# Nanobody variants against a Pseudomonas HIRAN domain-containing protein

An arginine in a loop of the target, a HIRAN domain-containing protein from Pseudomonas, was the most distinctive residue of the site examined here. Around it lay a second arginine, a glutamate, and hydrophobic and amide side chains from neighbouring strands and helices. All structures and effects on binding described below came from computational prediction, and none was measured in the laboratory.

Target sequence: MSRRPSKLQRVDLPALTGRIRGTTGFGFHVVGESYFQVELRHIRNNMSVAYDNDLEAFIVTEPNNPHDENACAVYIDSFKVGYLPSDAARDYVTQMRGNGVFGESCFQIRAKLTGGFGERPKIGVMLNLPAGPD

Starting nanobody sequence: ELQLVESGGGLVQAGGSLTVSCAASGDSFGYLIMGWSRQAPGKERELVAEIRLDGRTKYADTVKGRFTISRDNAKNTLYLQMNSLKPEDTAMYYCAAYEFDYGGTRYVHWGQGTQVTVSG

Predicted structure:
Amino acid sequence: MSRRPSKLQRVDLPALTGRIRGTTGFGFHVVGESYFQVELRHIRNNMSVAYDNDLEAFIVTEPNNPHDENACAVYIDSFKVGYLPSDAARDYVTQMRGNGVFGESCFQIRAKLTGGFGERPKIGVMLNLPAGPD
Amino acid sequence: ELQLVESGGGLVQAGGSLTVSCAASGDSFGYLIMGWSRQAPGKERELVAEIRLDGRTKYADTVKGRFTISRDNAKNTLYLQMNSLKPEDTAMYYCAAYEFDYGGTRYVHWGQGTQVTVSG
Repeated sequence: MSRRPSKLQRVDLPALTGRIRGTTGFGFHVVGESYFQVELRHIRNNMSVAYDNDLEAFIVTEPNNPHDENACAVYIDSFKVGYLPSDAARDYVTQMRGNGVFGESCFQIRAKLTGGFGERPKIGVMLNLPAGPD
Repeated sequence: ELQLVESGGGLVQAGGSLTVSCAASGDSFGYLIMGWSRQAPGKERELVAEIRLDGRTKYADTVKGRFTISRDNAKNTLYLQMNSLKPEDTAMYYCAAYEFDYGGTRYVHWGQGTQVTVSG
């Protein structure tokens, strides 16, 4: 049985739907990262030299999420690392549906990790988008 | 920075075959939906063929059965094999790469085009 580590497990993502065109900056905060710090520390520890922090992330809709049918999870290296903020997720799903993207989707976008040092001990995730409406 | 460069266009007799290619720069090719569009003089640009990330294809009715789109992700190259060419296929052929704006609106990167001229 070929398996992931007992606590640190990669997830098979849905088929890639496409790539989201990023901006010049990384202004969009992912939320819920506090629940995924084991994963985030693993990802950081396996990155190339510190000067190359740019990562491939994937926004995956969760239409069957029992708590929020608009939930959009964020994955890096097949690990869940957080979610889009609730209002942004709702707007994202609504706009995607309006543009003909229905059901579960998986879009690639660039990301960076933040924090995890000193006074900011939790690792955060920033997407290659302008700051959200929050 | 994504750049798309088409090649392989030219003059060919009706009934003949031709392959056009599109070389893509950068690291993004494997994340992009790719396609070919064409524009004949005095006509609007029209979709010819599209190939998705998982290899599924879509063709305009006017080329179905004669044209085959394919991609080689290892070489960052898109192809269009055109068989049984007709004078009506004469056009500038454009490589297209599709990204999405946040929220799902398509954004299209165009190449410069390669001319295909079918005589007879």

Residues were numbered sequentially along each chain, without an antibody numbering scheme. In the starting model, target R19 was contacted by Y31 and L32 of the nanobody's CDR1 loop and by E99 and F100 of CDR3, while L53 of CDR2 rested against target L16. Each mutant was made from, and compared with, the best design up to that point, termed the template.

## CDR3 beside the helix and CDR1 over the strands

The G103A mutant ranked far lower than the starting template. In CDR3, the backbone of G103 had formed a hydrogen bond to target N99, whereas with alanine the nanobody could not be placed reliably. The contacts did not explain why a methyl group cost so much.

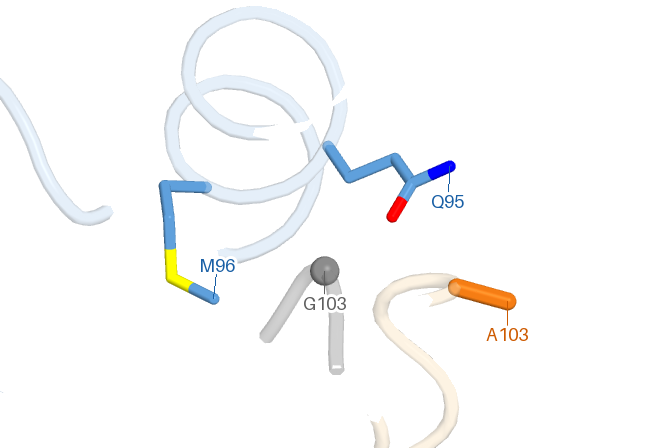
G103A near target Q95 and M96, with the old side chain in gray, the new one in orange and target residues in blue. Each close-up shows one of several predicted models, with close polar atoms joined by dashes; the discussion ignores those that don't recur across predictions.

In CDR1, Y31I underperformed by a wide margin in silico. The tyrosine had lain against target L16, R19, E56, F58 and Q108, and its replacement left the complex uncertain. Isoleucine branches close to the backbone and may have fitted this position poorly.

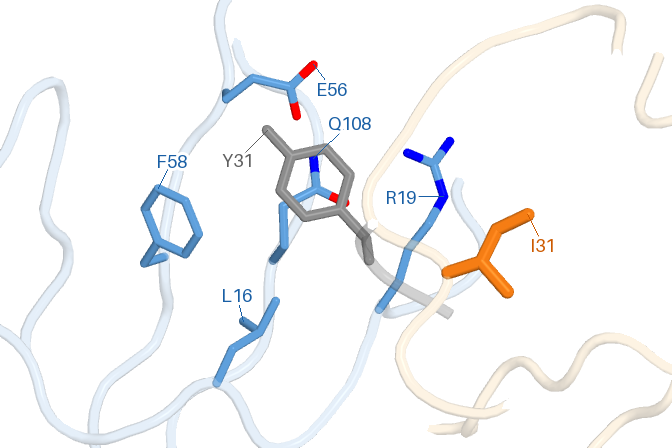
Y31I laid onto the template's pose, with target L16, R19, E56, F58 and Q108.

Y31N ranked about level with the template, which was retained. Asparagine kept only the contact with target L16, but nanobody D27 gained a salt bridge to target R19. That pairing may have offset the lost packing, so an aromatic ring did not appear essential here.

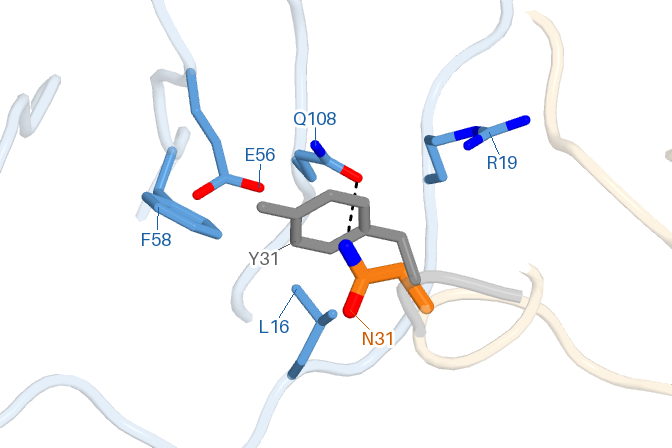
Y31N among target L16, R19, E56, F58 and Q108.

Back in CDR3, G103S ranked lower. Serine preserved the backbone hydrogen bond to target N99 and added contact with target Q95, so the contacts offered no clear reason for the decline.

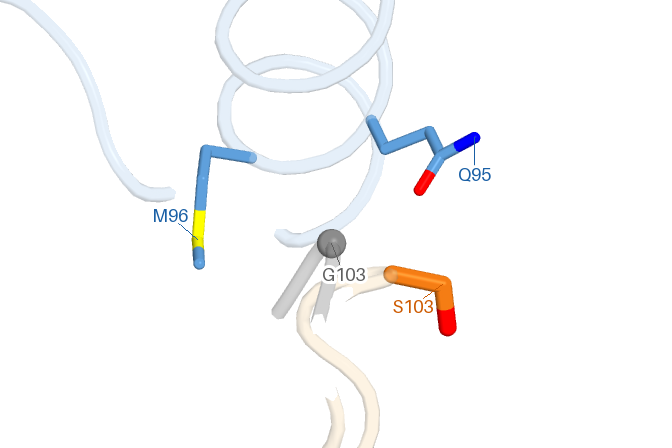
G103S beside target Q95 and M96.

## CDR3 between the arginine loop and the helix

The Y107G mutant underperformed severely in silico. The tyrosine had rested against target R21, and without it no dependable arrangement of the complex emerged. An aromatic ring offers arginine a broad surface to lie on, a support that glycine presumably could not replace.

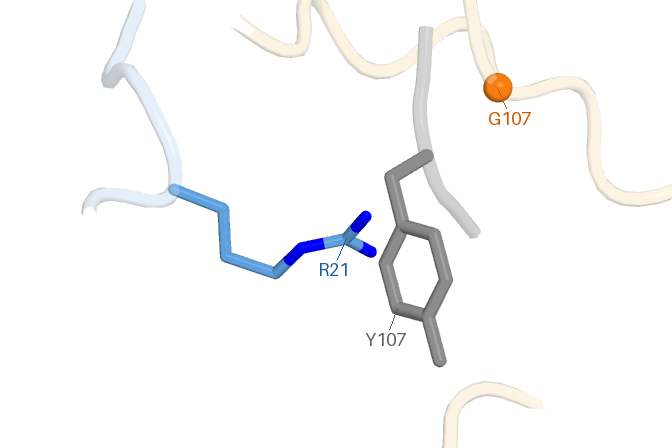
Y107G with target R21.

G104Y ranked below the template. The glycine had only grazed target M96 and N99, and the tyrosine mutant could not be positioned with confidence. There may have been too little room for a ring so near the helix, or the loop may have needed glycine's flexibility.

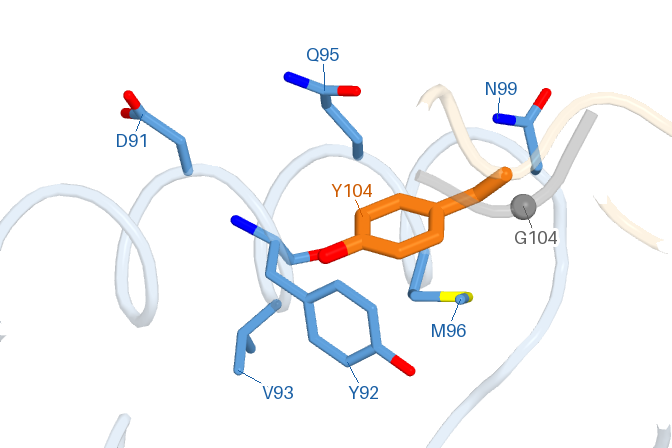
G104Y laid onto the template's pose, near target Y92, Q95, M96 and N99.

D101T outperformed the template in silico and took its place. Aspartate had made marginal contact with target I20 and R21, and threonine sat just as lightly against target I20 and M96. However, nanobody E99 gained a salt bridge to target R21. Removing a neighbouring negative charge plausibly freed that arginine to pair with E99, illustrating how a residue with little contact of its own can influence the interface.

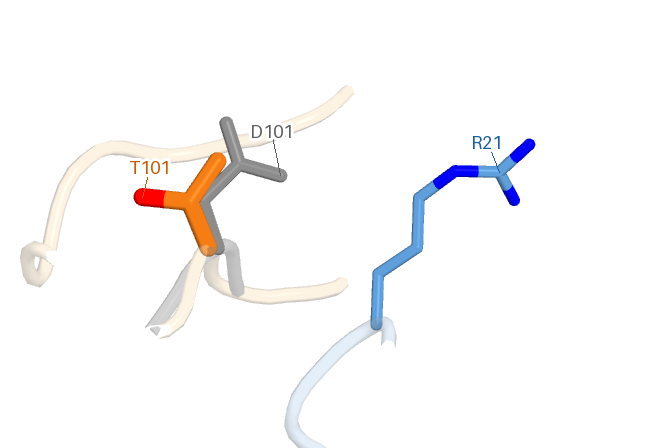
D101T beside target R21.

## Position 30 and the charged residues of the site

On the template carrying D101T, G30W ranked far lower. Tryptophan packed against target L16, which glycine had scarcely reached, and nanobody D27 gained a salt bridge to target R19. Meanwhile, a main-chain hydrogen bond that joined nanobody Y31 to target R19 in this template disappeared. The bulky ring may have shifted CDR1 at a cost that the added contacts did not repay.

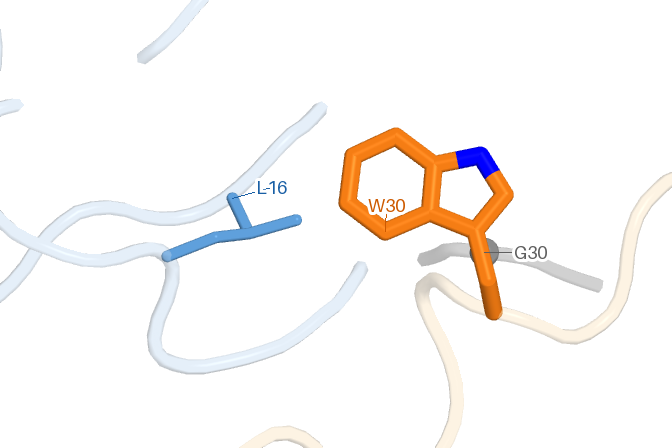
G30W with target L16.

The CDR3 mutation E99W also underperformed heavily in silico. Glutamate had lain against target R19 and R21 and formed salt bridges with them, while the tryptophan mutant yielded no trustworthy complex. Loss of the negative charge facing these arginines was a likely cause, perhaps compounded by added bulk.

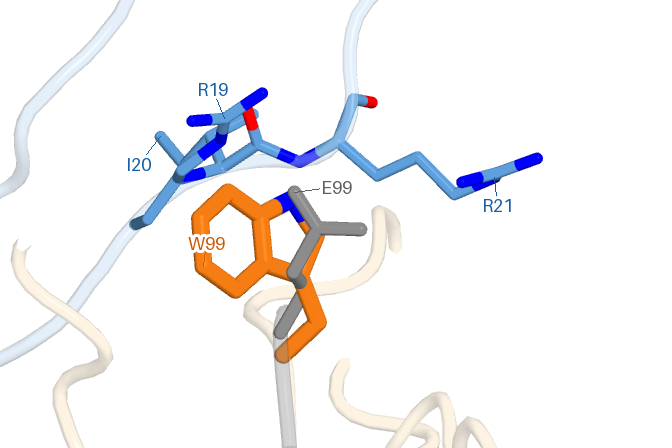
E99W laid onto the template's pose, with target R19, I20 and R21.

G30R ranked higher and was carried forward with D101T. Where glycine had merely brushed target L16, arginine formed a salt bridge with target E56, and nanobody L53 gained contact with target G18. A long, flexible, positive side chain appeared to suit this acidic spot better than a rigid ring had.

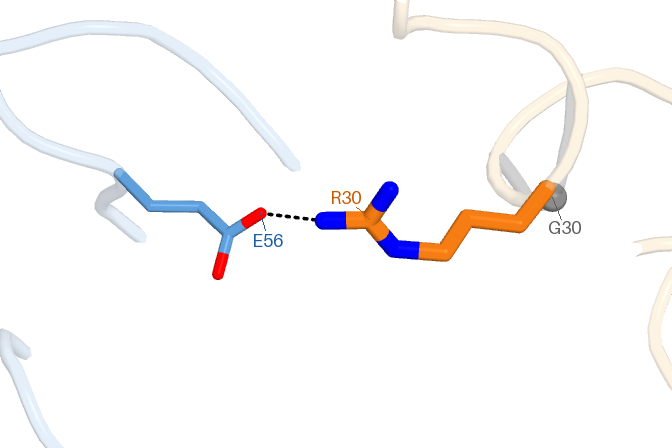
G30R with target E56.

## CDR3 along the helix and the loop backbone

G103Q outperformed the template in silico and was retained alongside G30R+D101T. Glutamine kept the backbone hydrogen bond to target N99 and lay against target Q95. In addition, nanobody T105 came to rest on target N99, and nanobody Y107 gained a hydrogen bond to target R21. Serine had also reached Q95 yet ranked lower, so these wider adjustments may have mattered more than that contact. Alanine and serine had been tested on an earlier template, however, which limited the comparison.

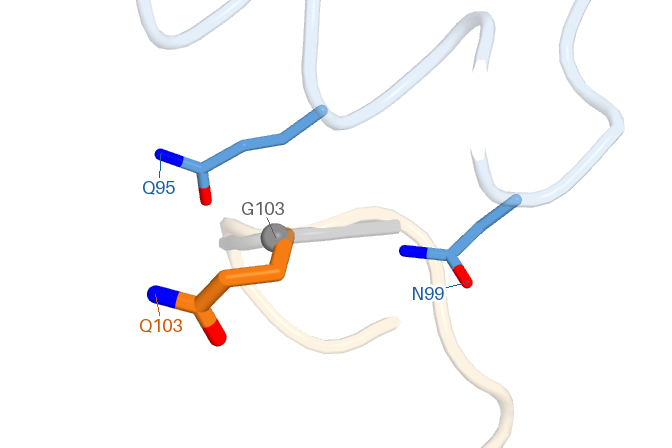
G103Q beside target Q95 and N99.

With F100T, the nanobody ranked far lower. Phenylalanine had packed against target G18 and F107 while its main chain hydrogen-bonded to the backbone of target R19 and R21. The threonine mutant had no reliable placement. Although threonine can make the same backbone bonds, the ring was probably needed to hold this segment in position.

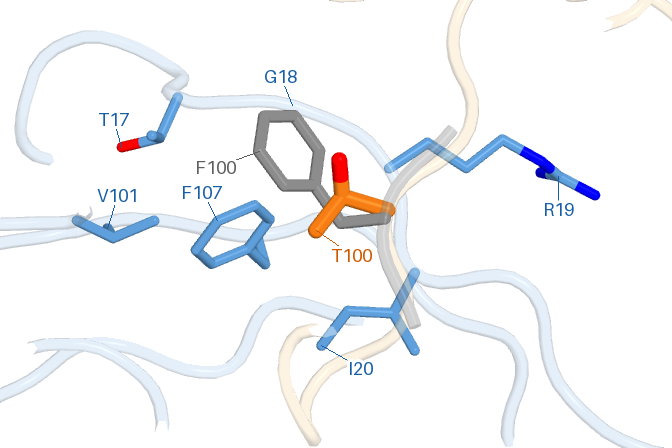
F100T laid onto the template's pose, near target G18, R19, I20, V101 and F107.

## The salt bridges

R30K ranked about the same as the template, and arginine was kept. Lysine made only glancing contact with target L16 and E56, without the salt bridge. That bridge alone was therefore unlikely to explain the benefit of G30R, and a flexible positive side chain near E56 may have been sufficient.

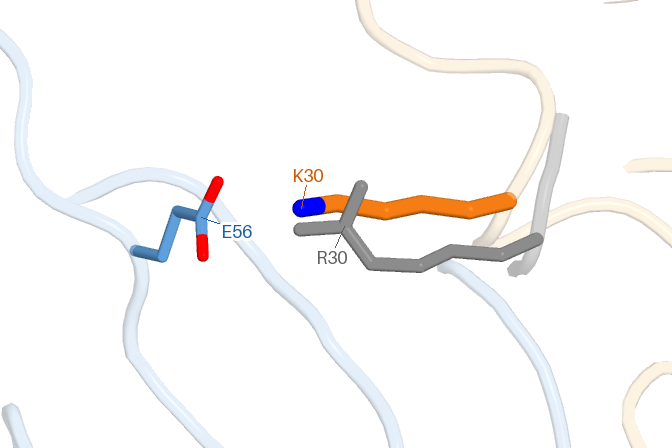
R30K with target E56.

Tested on the updated template, E99W again ranked far lower. The glutamate's packing and salt bridges with target R19 and R21 gave way to an uncertain complex. The mutations acquired in the meantime evidently did not compensate for a large, neutral residue at this position.

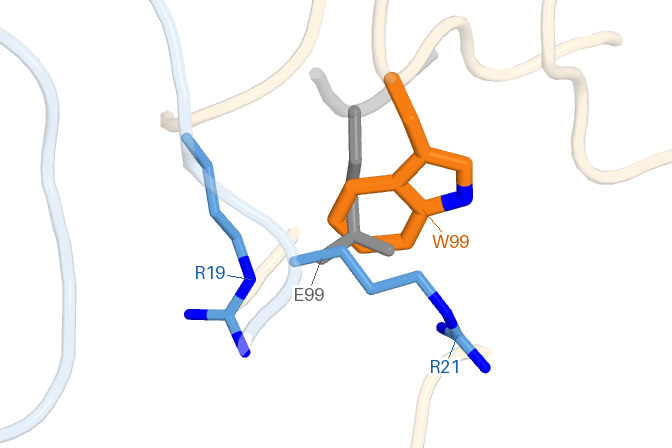
E99W laid onto the updated template's pose, with target R19 and R21.

## The aromatic residues around target R19

F100W underperformed in silico, though less severely than F100T. Tryptophan maintained the packing against target G18 and F107 and the backbone bonds to target R19 and R21. Elsewhere, nanobody Y31 lost its main-chain bond to target R19, T105 its contact with target N99, and Y107 its hydrogen bond to target R21. The larger ring seemed to fit locally at the expense of the surrounding interface.

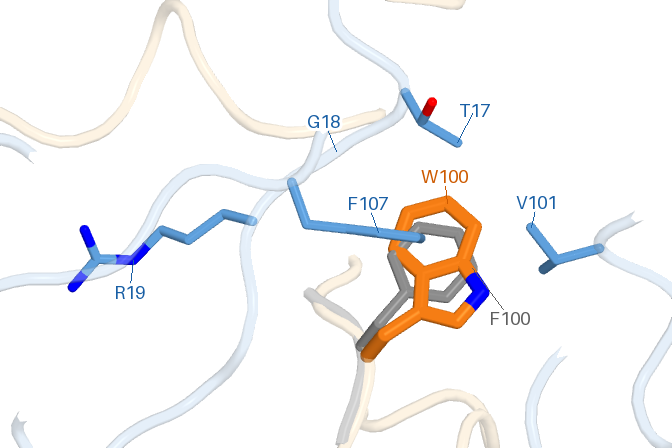
F100W among target T17, G18, R19, V101 and F107.

The Y31S mutant ranked lower. Serine retained contact with target L16 and R19, including the main-chain bond to R19, but gave up the tyrosine's packing against target E56, F58 and Q108 and its hydrogen bond to E56. Nanobody D27 gained a backbone hydrogen bond to target R19, while nanobody S28 lost contact with that arginine. Reduced coverage of the strands may have contributed, although asparagine had tolerated a similar loss on the starting template, where D27 gained a salt bridge.

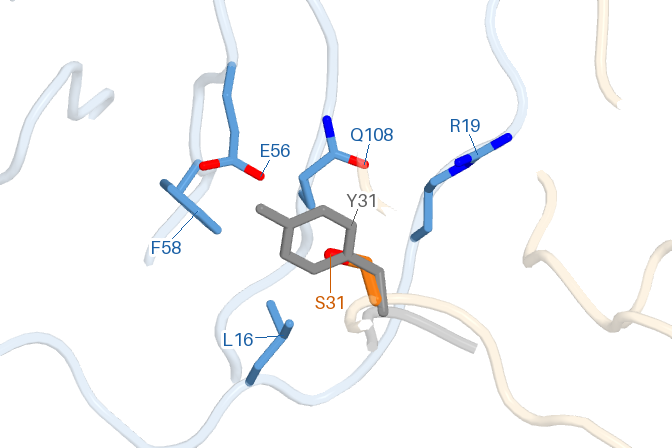
Y31S among target L16, R19, E56, F58 and Q108.

## The interface as a whole

The best design of the series carried G30R+D101T+G103Q. It ranked far higher than the starting nanobody, and its interface was predicted with confidence.

Final nanobody sequence: ELQLVESGGGLVQAGGSLTVSCAASGDSFRYLIMGWSRQAPGKERELVAEIRLDGRTKYADTVKGRFTISRDNAKNTLYLQMNSLKPEDTAMYYCAAYEFTYQGTRYVHWGQGTQVTVSG

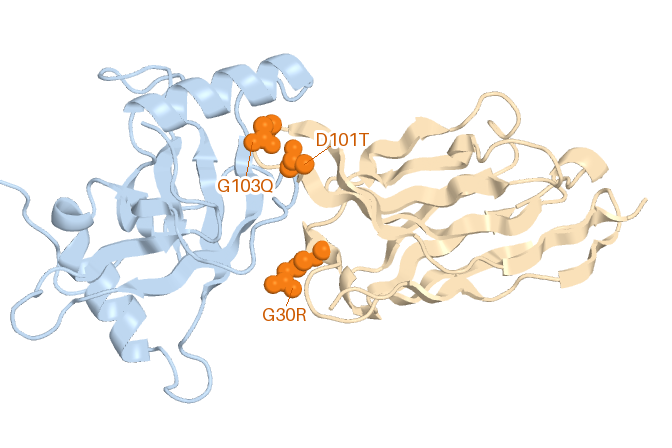
The final complex, with the target in pale blue, the nanobody in pale orange and the side chains of G30R+D101T+G103Q as orange spheres.

The predictions favoured a binder that engaged the target's arginine loop through charge, packing and backbone hydrogen bonds together. In CDR3, this meant glutamate at 99 facing target R19 and R21, phenylalanine at 100 against target G18 and F107, and tyrosine at 107 alongside target R21. Neutral threonine was preferred to aspartate at 101, and glutamine at 103 suited the helix bearing target Q95 and N99. In CDR1, the models favoured arginine or lysine at 30 near target E56, and tyrosine at 31 spanning the loop and strands, with asparagine comparable on the starting template. Nanobody S28, L32, L53, Y102 and T105 also made contact, but their preferences were not tested.

The substitutions to avoid, by the same predictions, were large rings at 30, 99 and 104, isoleucine or serine at 31, threonine or tryptophan at 100, alanine or serine at 103, and glycine at 107. Added contact was not enough to improve predicted binding, particularly when it came at the cost of the main-chain bond between CDR1 and target R19.